# Mutating a nanobody against RadC

The target was the DNA repair protein RadC from a Deltaproteobacteria bacterium, possibly just one domain of it: MEETVQRETTAIEIVKIQMVRDGSIEYGNKPISRPQELAELGLKLLKNADREMFILVCLNAKNFVNCIHLVAIGALDRTVVTPREVLKAALMSNAASIAFIHNHPSNDPQPSPEDVSMTKTLQKCADLFQIRVLDHVIVADDGRYESFAEKKIL

The starting nanobody, numbered sequentially rather than by an antibody scheme: QVQLQESGGGLVQAGGSLRLSCAASGRLSDIRSIGWFRQAPGKEREFVATVNWRYGNAVYADFVKGRFTLSRDNAKNMVYLQMNSLKPEDTAVYYCGALETDYGLEDPNDYDYWGQGTQVTVSS

Co-folded model of the target and the binder:
């Protein structure tokens, strides 16, 4: 028989925050120095993907890749790709800069107005933490890509 | 159009200090970084340091080893390179460069605008 007893105190959880490795890919020990290299990195992760994916790339101050975070898999929308989710990973990895890579279901790398709006929102939020947004690259399976930095969107 | 003008070069004894200045003018809204490179006779232009124009954080070449400090004054559109503990190996023409992207921070071939250069000579 259990008795109901009113507690005089309650437990307050003491927590740790950490990143957990989820896998790896092979990549050259070199900085990201041009949009093509970012697109090539994206193609390793997105080639023949049957769905839309949004990738966060976290970089150090010299543009070496620290880690990659798959932010969204499946239909991209504003409820999944948010500043909160993006900056959480960027801050936990101690990123000096970040970049975005995604693909379109149509396999057309042309930026949409929604892509531009989302990117500028993410850039403003990253700016508050003094995190540079290096680029946003939209990739197609055949190696075509569009760079927001090259198009002067960023 | 962006224009860059270096100043502050000169002759200094080993162990001494110099402060280089880079005055930026023109259409600065597209500039992401302003940095310093150097070129000794017969050598290629070599990265020294660059500063993010918006945030003020700097990236340095490994040979700097804490001897140089890069700073900016956005109110005056100035970038400064404080060079301490100078060595004869630091003798070169120092160039200020401006970069319109965040790619290629250490590669002189990626920089979009250049100043005329200022000579730094370090005697033993």
């Amino acid at each position: 028989m259990e008795e109901t007893v009113q507690r005089e105190t309650t437990a307050i959880e003491i927590v740790k925050i950490q990143m957990v490795r989820d896998g790896s890919i092979e990549y050259g020990n070199k900085p990201i120095s041009r949009p093509q290299e970012l697109a090539e990195l994206g193609l390793k992760l997105l080639k023949n993907a049957d769905r839309e994916m949004f990738i966060l790339v976290c970089l150090n101050a010299k543009n070496f890749v620290n880690c990659i975070h798959l932010v969204a898999i499946g239909a991209l929308d504003r409820t999944v790709v948010t500043p909160r989710e993006v900056l959480k990973a960027a801050l936990m990895s101690n990123a000096a800069s970040i970049a975005f890579i995604h693909n379109h279901p149509s396999n057309d790398p042309q930026p949409s107005p929604e892509d531009v709006s989302m990117t500028k929102t993410l850039q403003k939020c990253a700016d508050l933490f003094q995190i540079r947004v290096l680029d946003h690259v939209i990739v197609a399976d055949d190696g075509r890509y569009e760079s927001f930095a090259e198009k002067k969107i960023l | 159009q962006v224009q860059l003008q270096e100043s502050g070069g000169g002759l200094v004894q080993a162990g001494g200090s110099l402060r280089l200045s880079c005055a930026a003018s023109g259409r600065l809204s597209d500039i992401r970084s302003i940095g310093w490179f150097r070129q000794a006779p017969g050598k290629e232009r070599e990265f020294v340091a660059t500063v993010n124009w918006r945030y003020g954080n700097a990236v340095y070449a490994d040979f700097v080893k804490g001897r140089f400090t890069l700073s900016r004054d956005n109110a005056k559109n100035m970038v400064y390179l404080q060079m301490n503990s100078l060595k004869p190996e630091d003798t070169a023409v120092y160039y200020c460069g401006a970069l319109e992207t965040d790619y290629g921070l250490e590669d002189p071939n990626d920089y979009d605008y250049w100043g005329q250069g200022t000579q730094v000579t370090v005697s033993s």

All structures and binding outcomes here were computed, not measured.

## Around target residues D127 and L134

The variant R32G + R54K + Y103F was predicted to bind far more weakly than its parent, the starting nanobody. In the parent, R32 hydrogen-bonded to the backbone of target L154, R54 formed a salt bridge with target D127, and Y103 hydrogen-bonded to target D135. Glycine has no side chain and phenylalanine no hydroxyl, but without a reliable model of the complex, the cause stayed open.

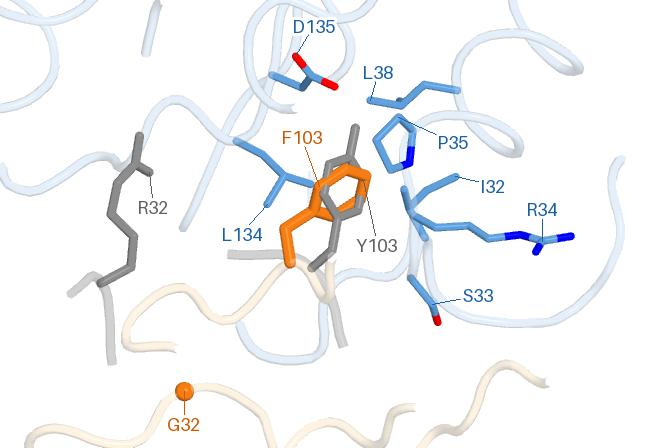
Y103F and R32G near target I32 to P35, L134 and D135, with old side chains gray, new ones orange and target residues blue. In every panel, a dashed line is a polar contact in that particular model; only those that persist from model to model count as bonds in the text.

L99Q left predicted binding about the same and was not kept. Neither side chain at this CDR3 position touched the target consistently, which may explain the tolerance, although nanobody Y55 and D102 each lost a contact.

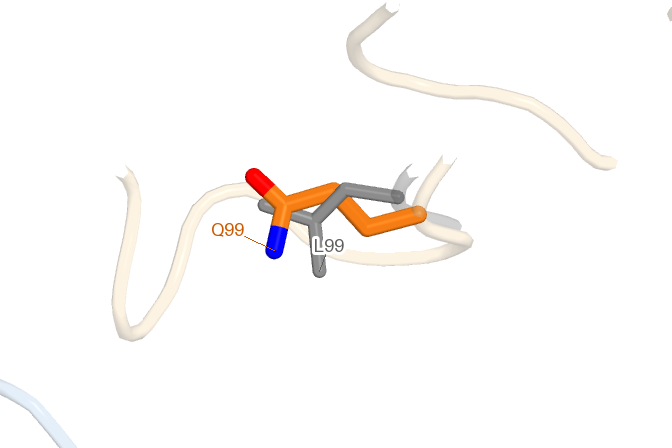
L99Q, with no target residue close enough to draw.

Predicted binding became much weaker with R32K + Y55N + L105T, and no dependable pose emerged. The parent's Y55 had rested against target D127, Q130, I131 and R132 while hydrogen-bonding to D127. Asparagine is probably too small to cover that surface, though the other mutations may have contributed.

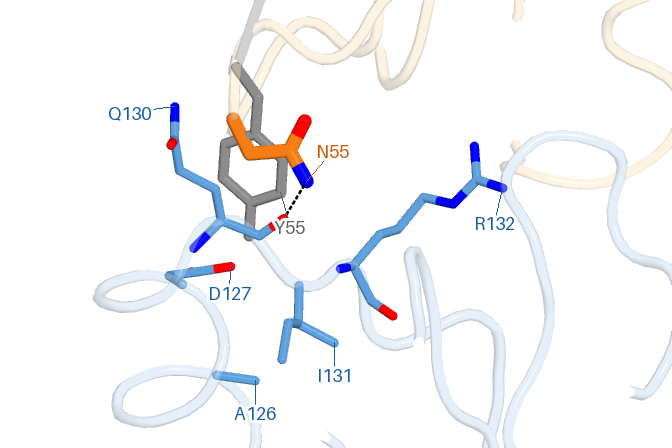
Y55N beside target D127, Q130, I131 and R132.

Y55N + E100D + Y103V was also expected to bind far more weakly, with its placement uncertain. It shortened E100, the salt-bridge partner of target K152, and removed the rings of both Y55 and Y103. The latter had nestled against target I32 to P35, L134 and D135, a broad patch for a valine to fill.

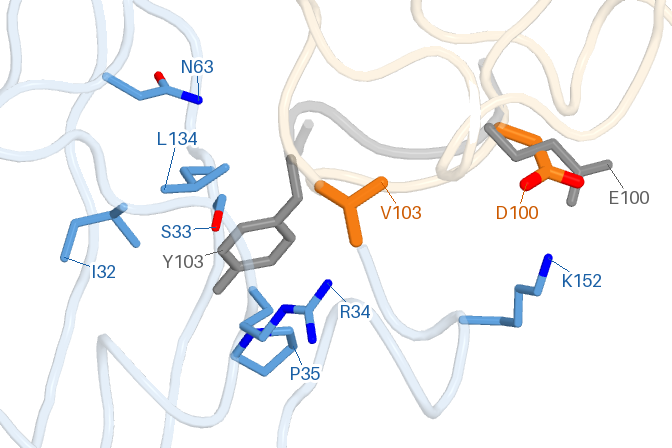
Y103V and E100D laid onto the parent's pose, near target I32 to P35, L134 and K152.

For R54F + D102E + Y103V, the prediction was much weaker binding, again without a trustworthy pose. Phenylalanine could not replace the charge R54 offered target D127, and the Y103 ring was gone. Glutamate kept the charge with which D102 had paired with target R132, but on a longer arm.

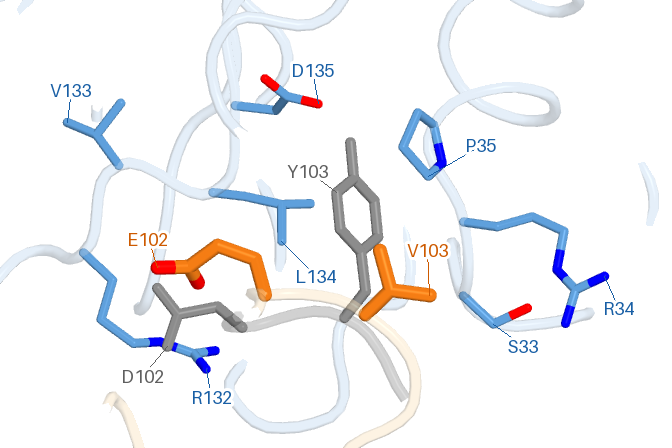
Y103V and D102E laid onto the parent's pose, near target S33 to P35 and R132 to D135.

## The CDR2 and CDR3 contacts with target R132

R54K + L99I + D102Y was predicted to bind more tightly and became the parent. K54 preserved the salt bridge to target D127, and I99 made no lasting contact. Y102 kept the backbone hydrogen bond to target N63 but traded the salt bridge with target R132 for packing against it. Aromatic rings sit well against arginine, a plausible but unisolated source of the gain.

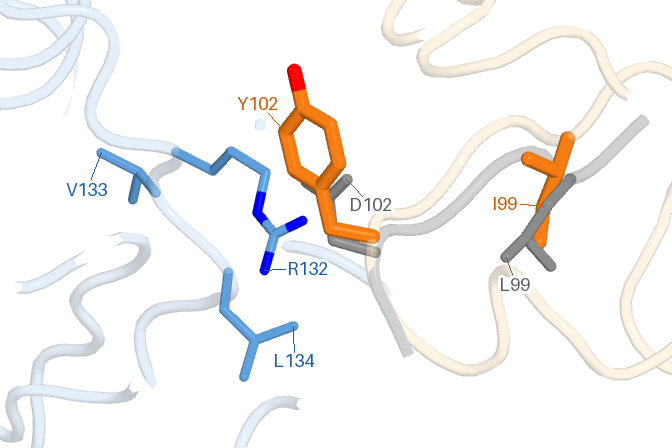
D102Y and L99I near target R132, V133 and L134.

With N52E, modelled binding tightened again, and the mutation was carried forward. N52 had only grazed target R132, whereas the longer, negative glutamate formed a salt bridge with it. That pairing probably helped, perhaps along with a new bridge between nanobody D110 and target R34.

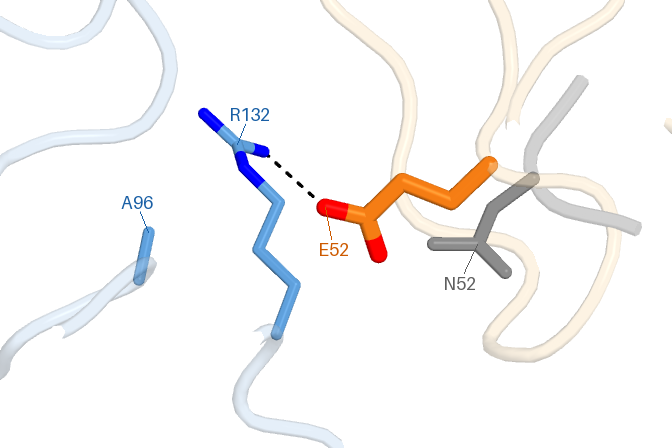
N52E beside target A96 and R132.

E52N + Y55R + D110N was predicted to bind far more weakly and could not be placed reliably. It neutralized the acids paired with target R132 and R34, and swapped the Y55 ring for a positive charge near R132. Lost attraction and added repulsion could both have mattered.

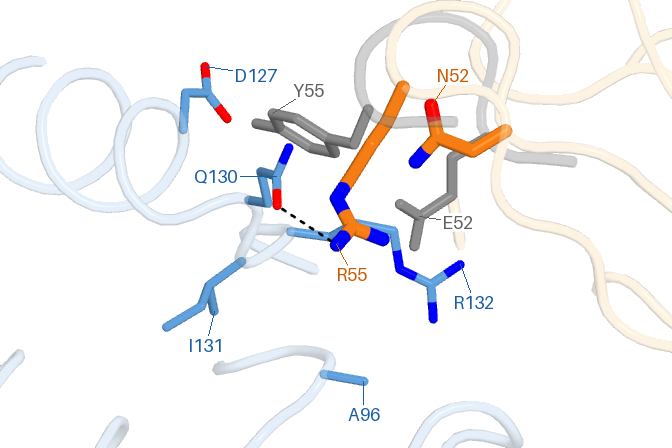
Y55R and E52N near target A96, D127 and Q130 to R132.

A58T weakened predicted binding and was set aside. Neither residue held a contact with the target. Elsewhere, nanobody E52 gained packing on target R132 and nanobody Y102 lost it on target L134, which did not clearly explain the result.

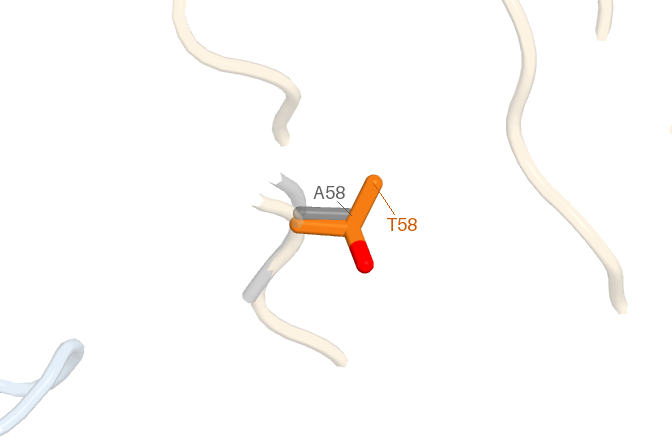
A58T, with no target residue within drawing range.

The computed binding of R32Y + Y102R + Y103F was far weaker, and its pose unresolved. The parent's Y102 had lain against target R132 and L134, where an arginine might be repelled by the former. The variant also lacked the R32 side chain and the Y103 hydroxyl.

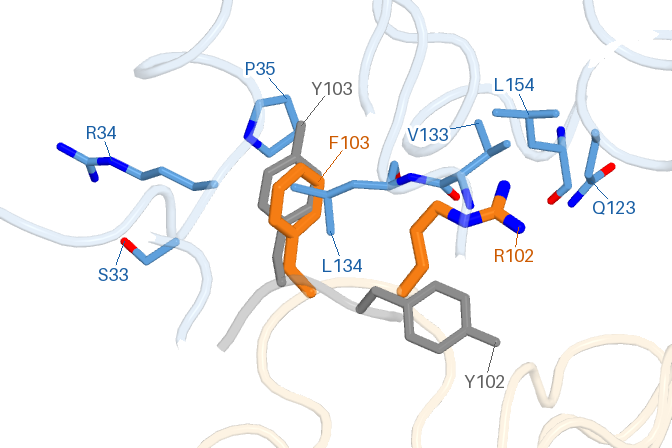
Y103F and Y102R near target S33 to P35, V133, L134 and L154.

## The CDR2 edge and its neighbors

K54H + N57Y + G104S was predicted to bind much more weakly. Histidine, shorter and usually neutral, lost the salt bridge to target D127. Y57 retained a hydrogen bond to the backbone of target Q130, and S104 added one to that of target S33. However, nanobody Y60 and E106 let go of target K62, and nanobody R32 of target L154, suggesting a wider loosening.

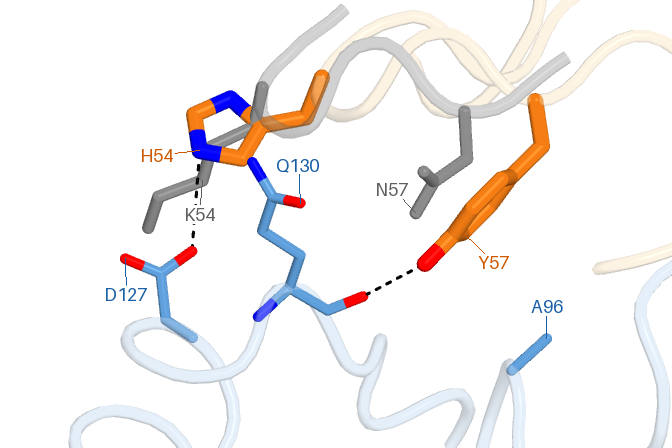
N57Y and K54H near target A96, D127 and Q130.

Much weaker binding was also predicted for Y55I + V59I + Y102E. I55 still touched target D127 and Q130, but lost the hydrogen bond to D127 and the packing on target I131 and R132. I59 no longer pressed against target A61 and K62. E102 gained a salt bridge to target R132, apparently too little to compensate.

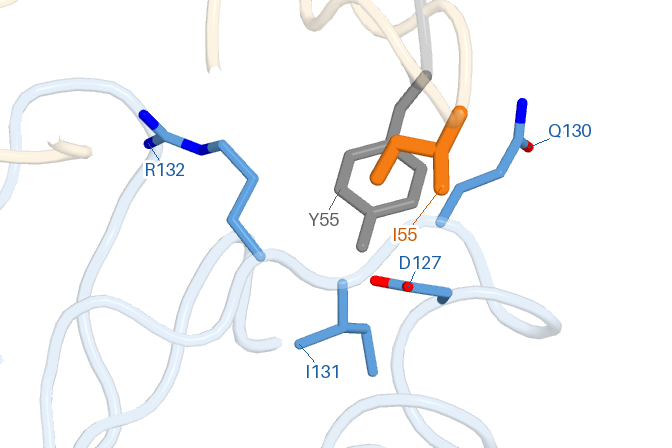
Y55I beside target D127 and Q130 to R132.

S33N + E52N + Y102F was expected to bind more weakly than the parent. Nanobody position 33 stayed out of steady contact, and F102 kept its packing on target R132 but not L134. N52 gave up the salt bridge to R132, a likely cost since it reversed an earlier isolated gain.

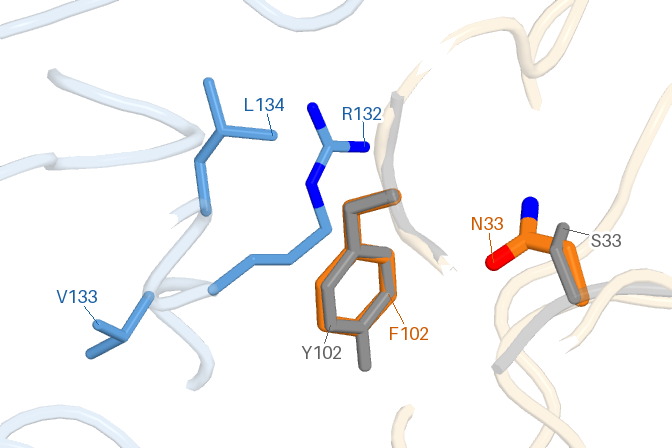
Y102F and S33N near target R132, V133 and L134.

## CDR1 and the loops around target S33 and K62

I31L + A58T + D107L was predicted to bind more tightly and became the parent. L107 only brushed target S33, much as D107 had brushed target R34, and T58 made no stable contact. The pose shifted, however: the previously unengaged position 31 now hydrogen-bonded through its backbone to target R132, while nanobody R32 left target L154 for R132 and the L134 backbone. The gain may have come from this reseating, and it did not show that A58T, unfavorable alone, had become helpful.

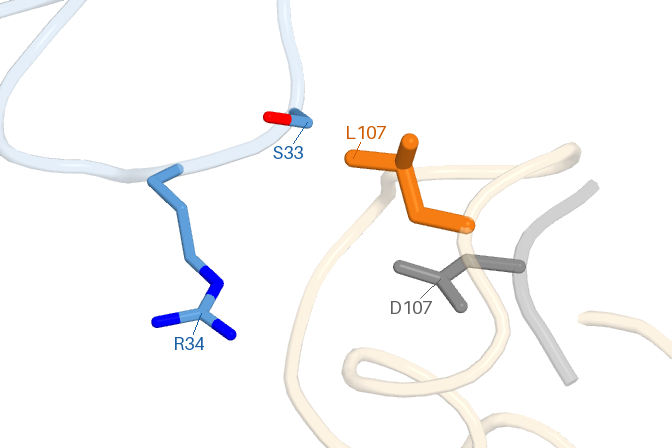
D107L beside target S33 and R34.

On its own, L105S made predicted binding far weaker. Leucine had packed against target K62 and N63, which the small, polar serine no longer reached. Nanobody L31, Y55 and Y102 also lost hydrogen bonds, so the leucine may have steadied the whole arrangement.

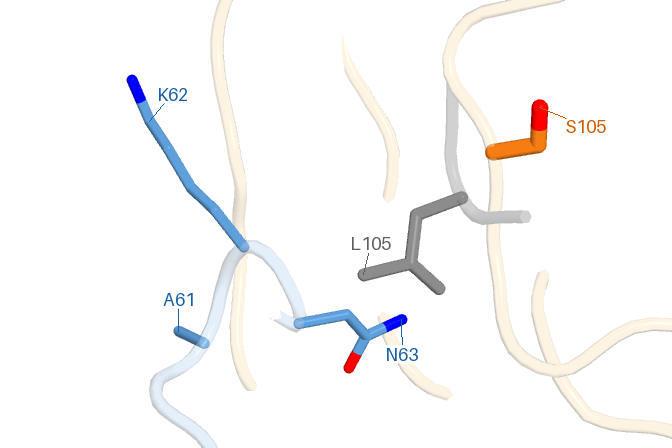
L105S beside target A61, K62 and N63.

R32G + Y103S + D110W was modelled as a much weaker binder, in a different pose. G32 lost its hold on the target, and S103 retained only a backbone hydrogen bond to target N63. W110 gave up the salt bridge to target R34 and covered part of the patch Y103 had occupied, seemingly a poor substitute.

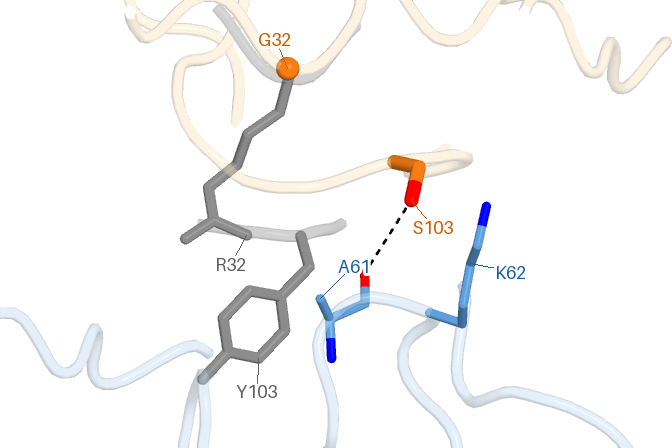
Y103S and R32G near target A61 and K62, with the parent laid onto the new pose.

Y55F + G104A + D110I was predicted to bind far more weakly. F55 covered the same target residues as tyrosine but, lacking the hydroxyl, lost the hydrogen bonds to target D127. I110 lost the salt bridge to target R34. The new packing and backbone hydrogen bond between A104 and target S33 apparently did not offset those polar losses.

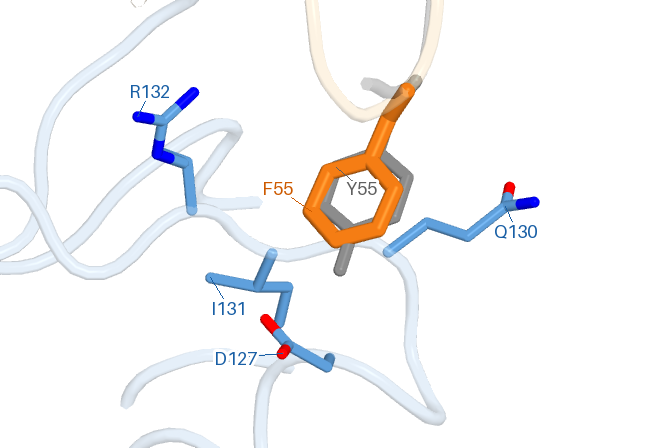
Y55F beside target D127, Q130, I131 and R132.

## The whole interface

The best design carried I31L + N52E + R54K + A58T + L99I + D102Y + D107L. It had a confidently modelled interface and was predicted to bind far more tightly than the starting nanobody.

Its sequence: QVQLQESGGGLVQAGGSLRLSCAASGRLSDLRSIGWFRQAPGKEREFVATVEWKYGNTVYADFVKGRFTLSRDNAKNMVYLQMNSLKPEDTAVYYCGAIETYYGLELPNDYDYWGQGTQVTVSS

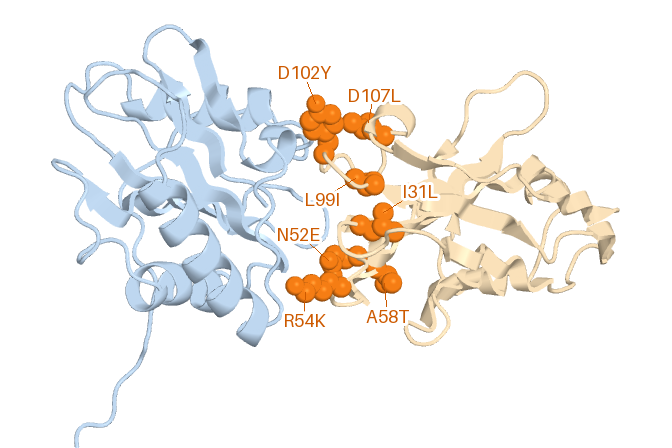
The final complex, with the target pale blue, the nanobody pale orange and side chains that differ from the start as orange spheres.

The predictions favored tyrosines at nanobody positions 55 and 103, each combining broad packing with hydrogen bonding to a target aspartate, D127 and D135 respectively. Every variant replacing either was predicted to bind far more weakly, even with phenylalanine, although all carried other mutations too. Tyrosine also suited nanobody position 102, which ended up against target R34, P35 and E150.

Around these rings, the models favored complementary charges: nanobody E52 for target R132, D110 for target R34, E100 for target K152, and lysine or arginine at 54 for target D127. Nanobody R32 added a hold on target R132 and L134. The firmest evidence, from single mutations, supported glutamate at 52 and a bulky nonpolar leucine at 105 against target K62 and N63.

The predictions argued against shrinking these packing residues, removing the hydroxyls of Y55 and Y103, or neutralizing the salt bridges. A new contact elsewhere was no assurance of tighter predicted binding once those were lost.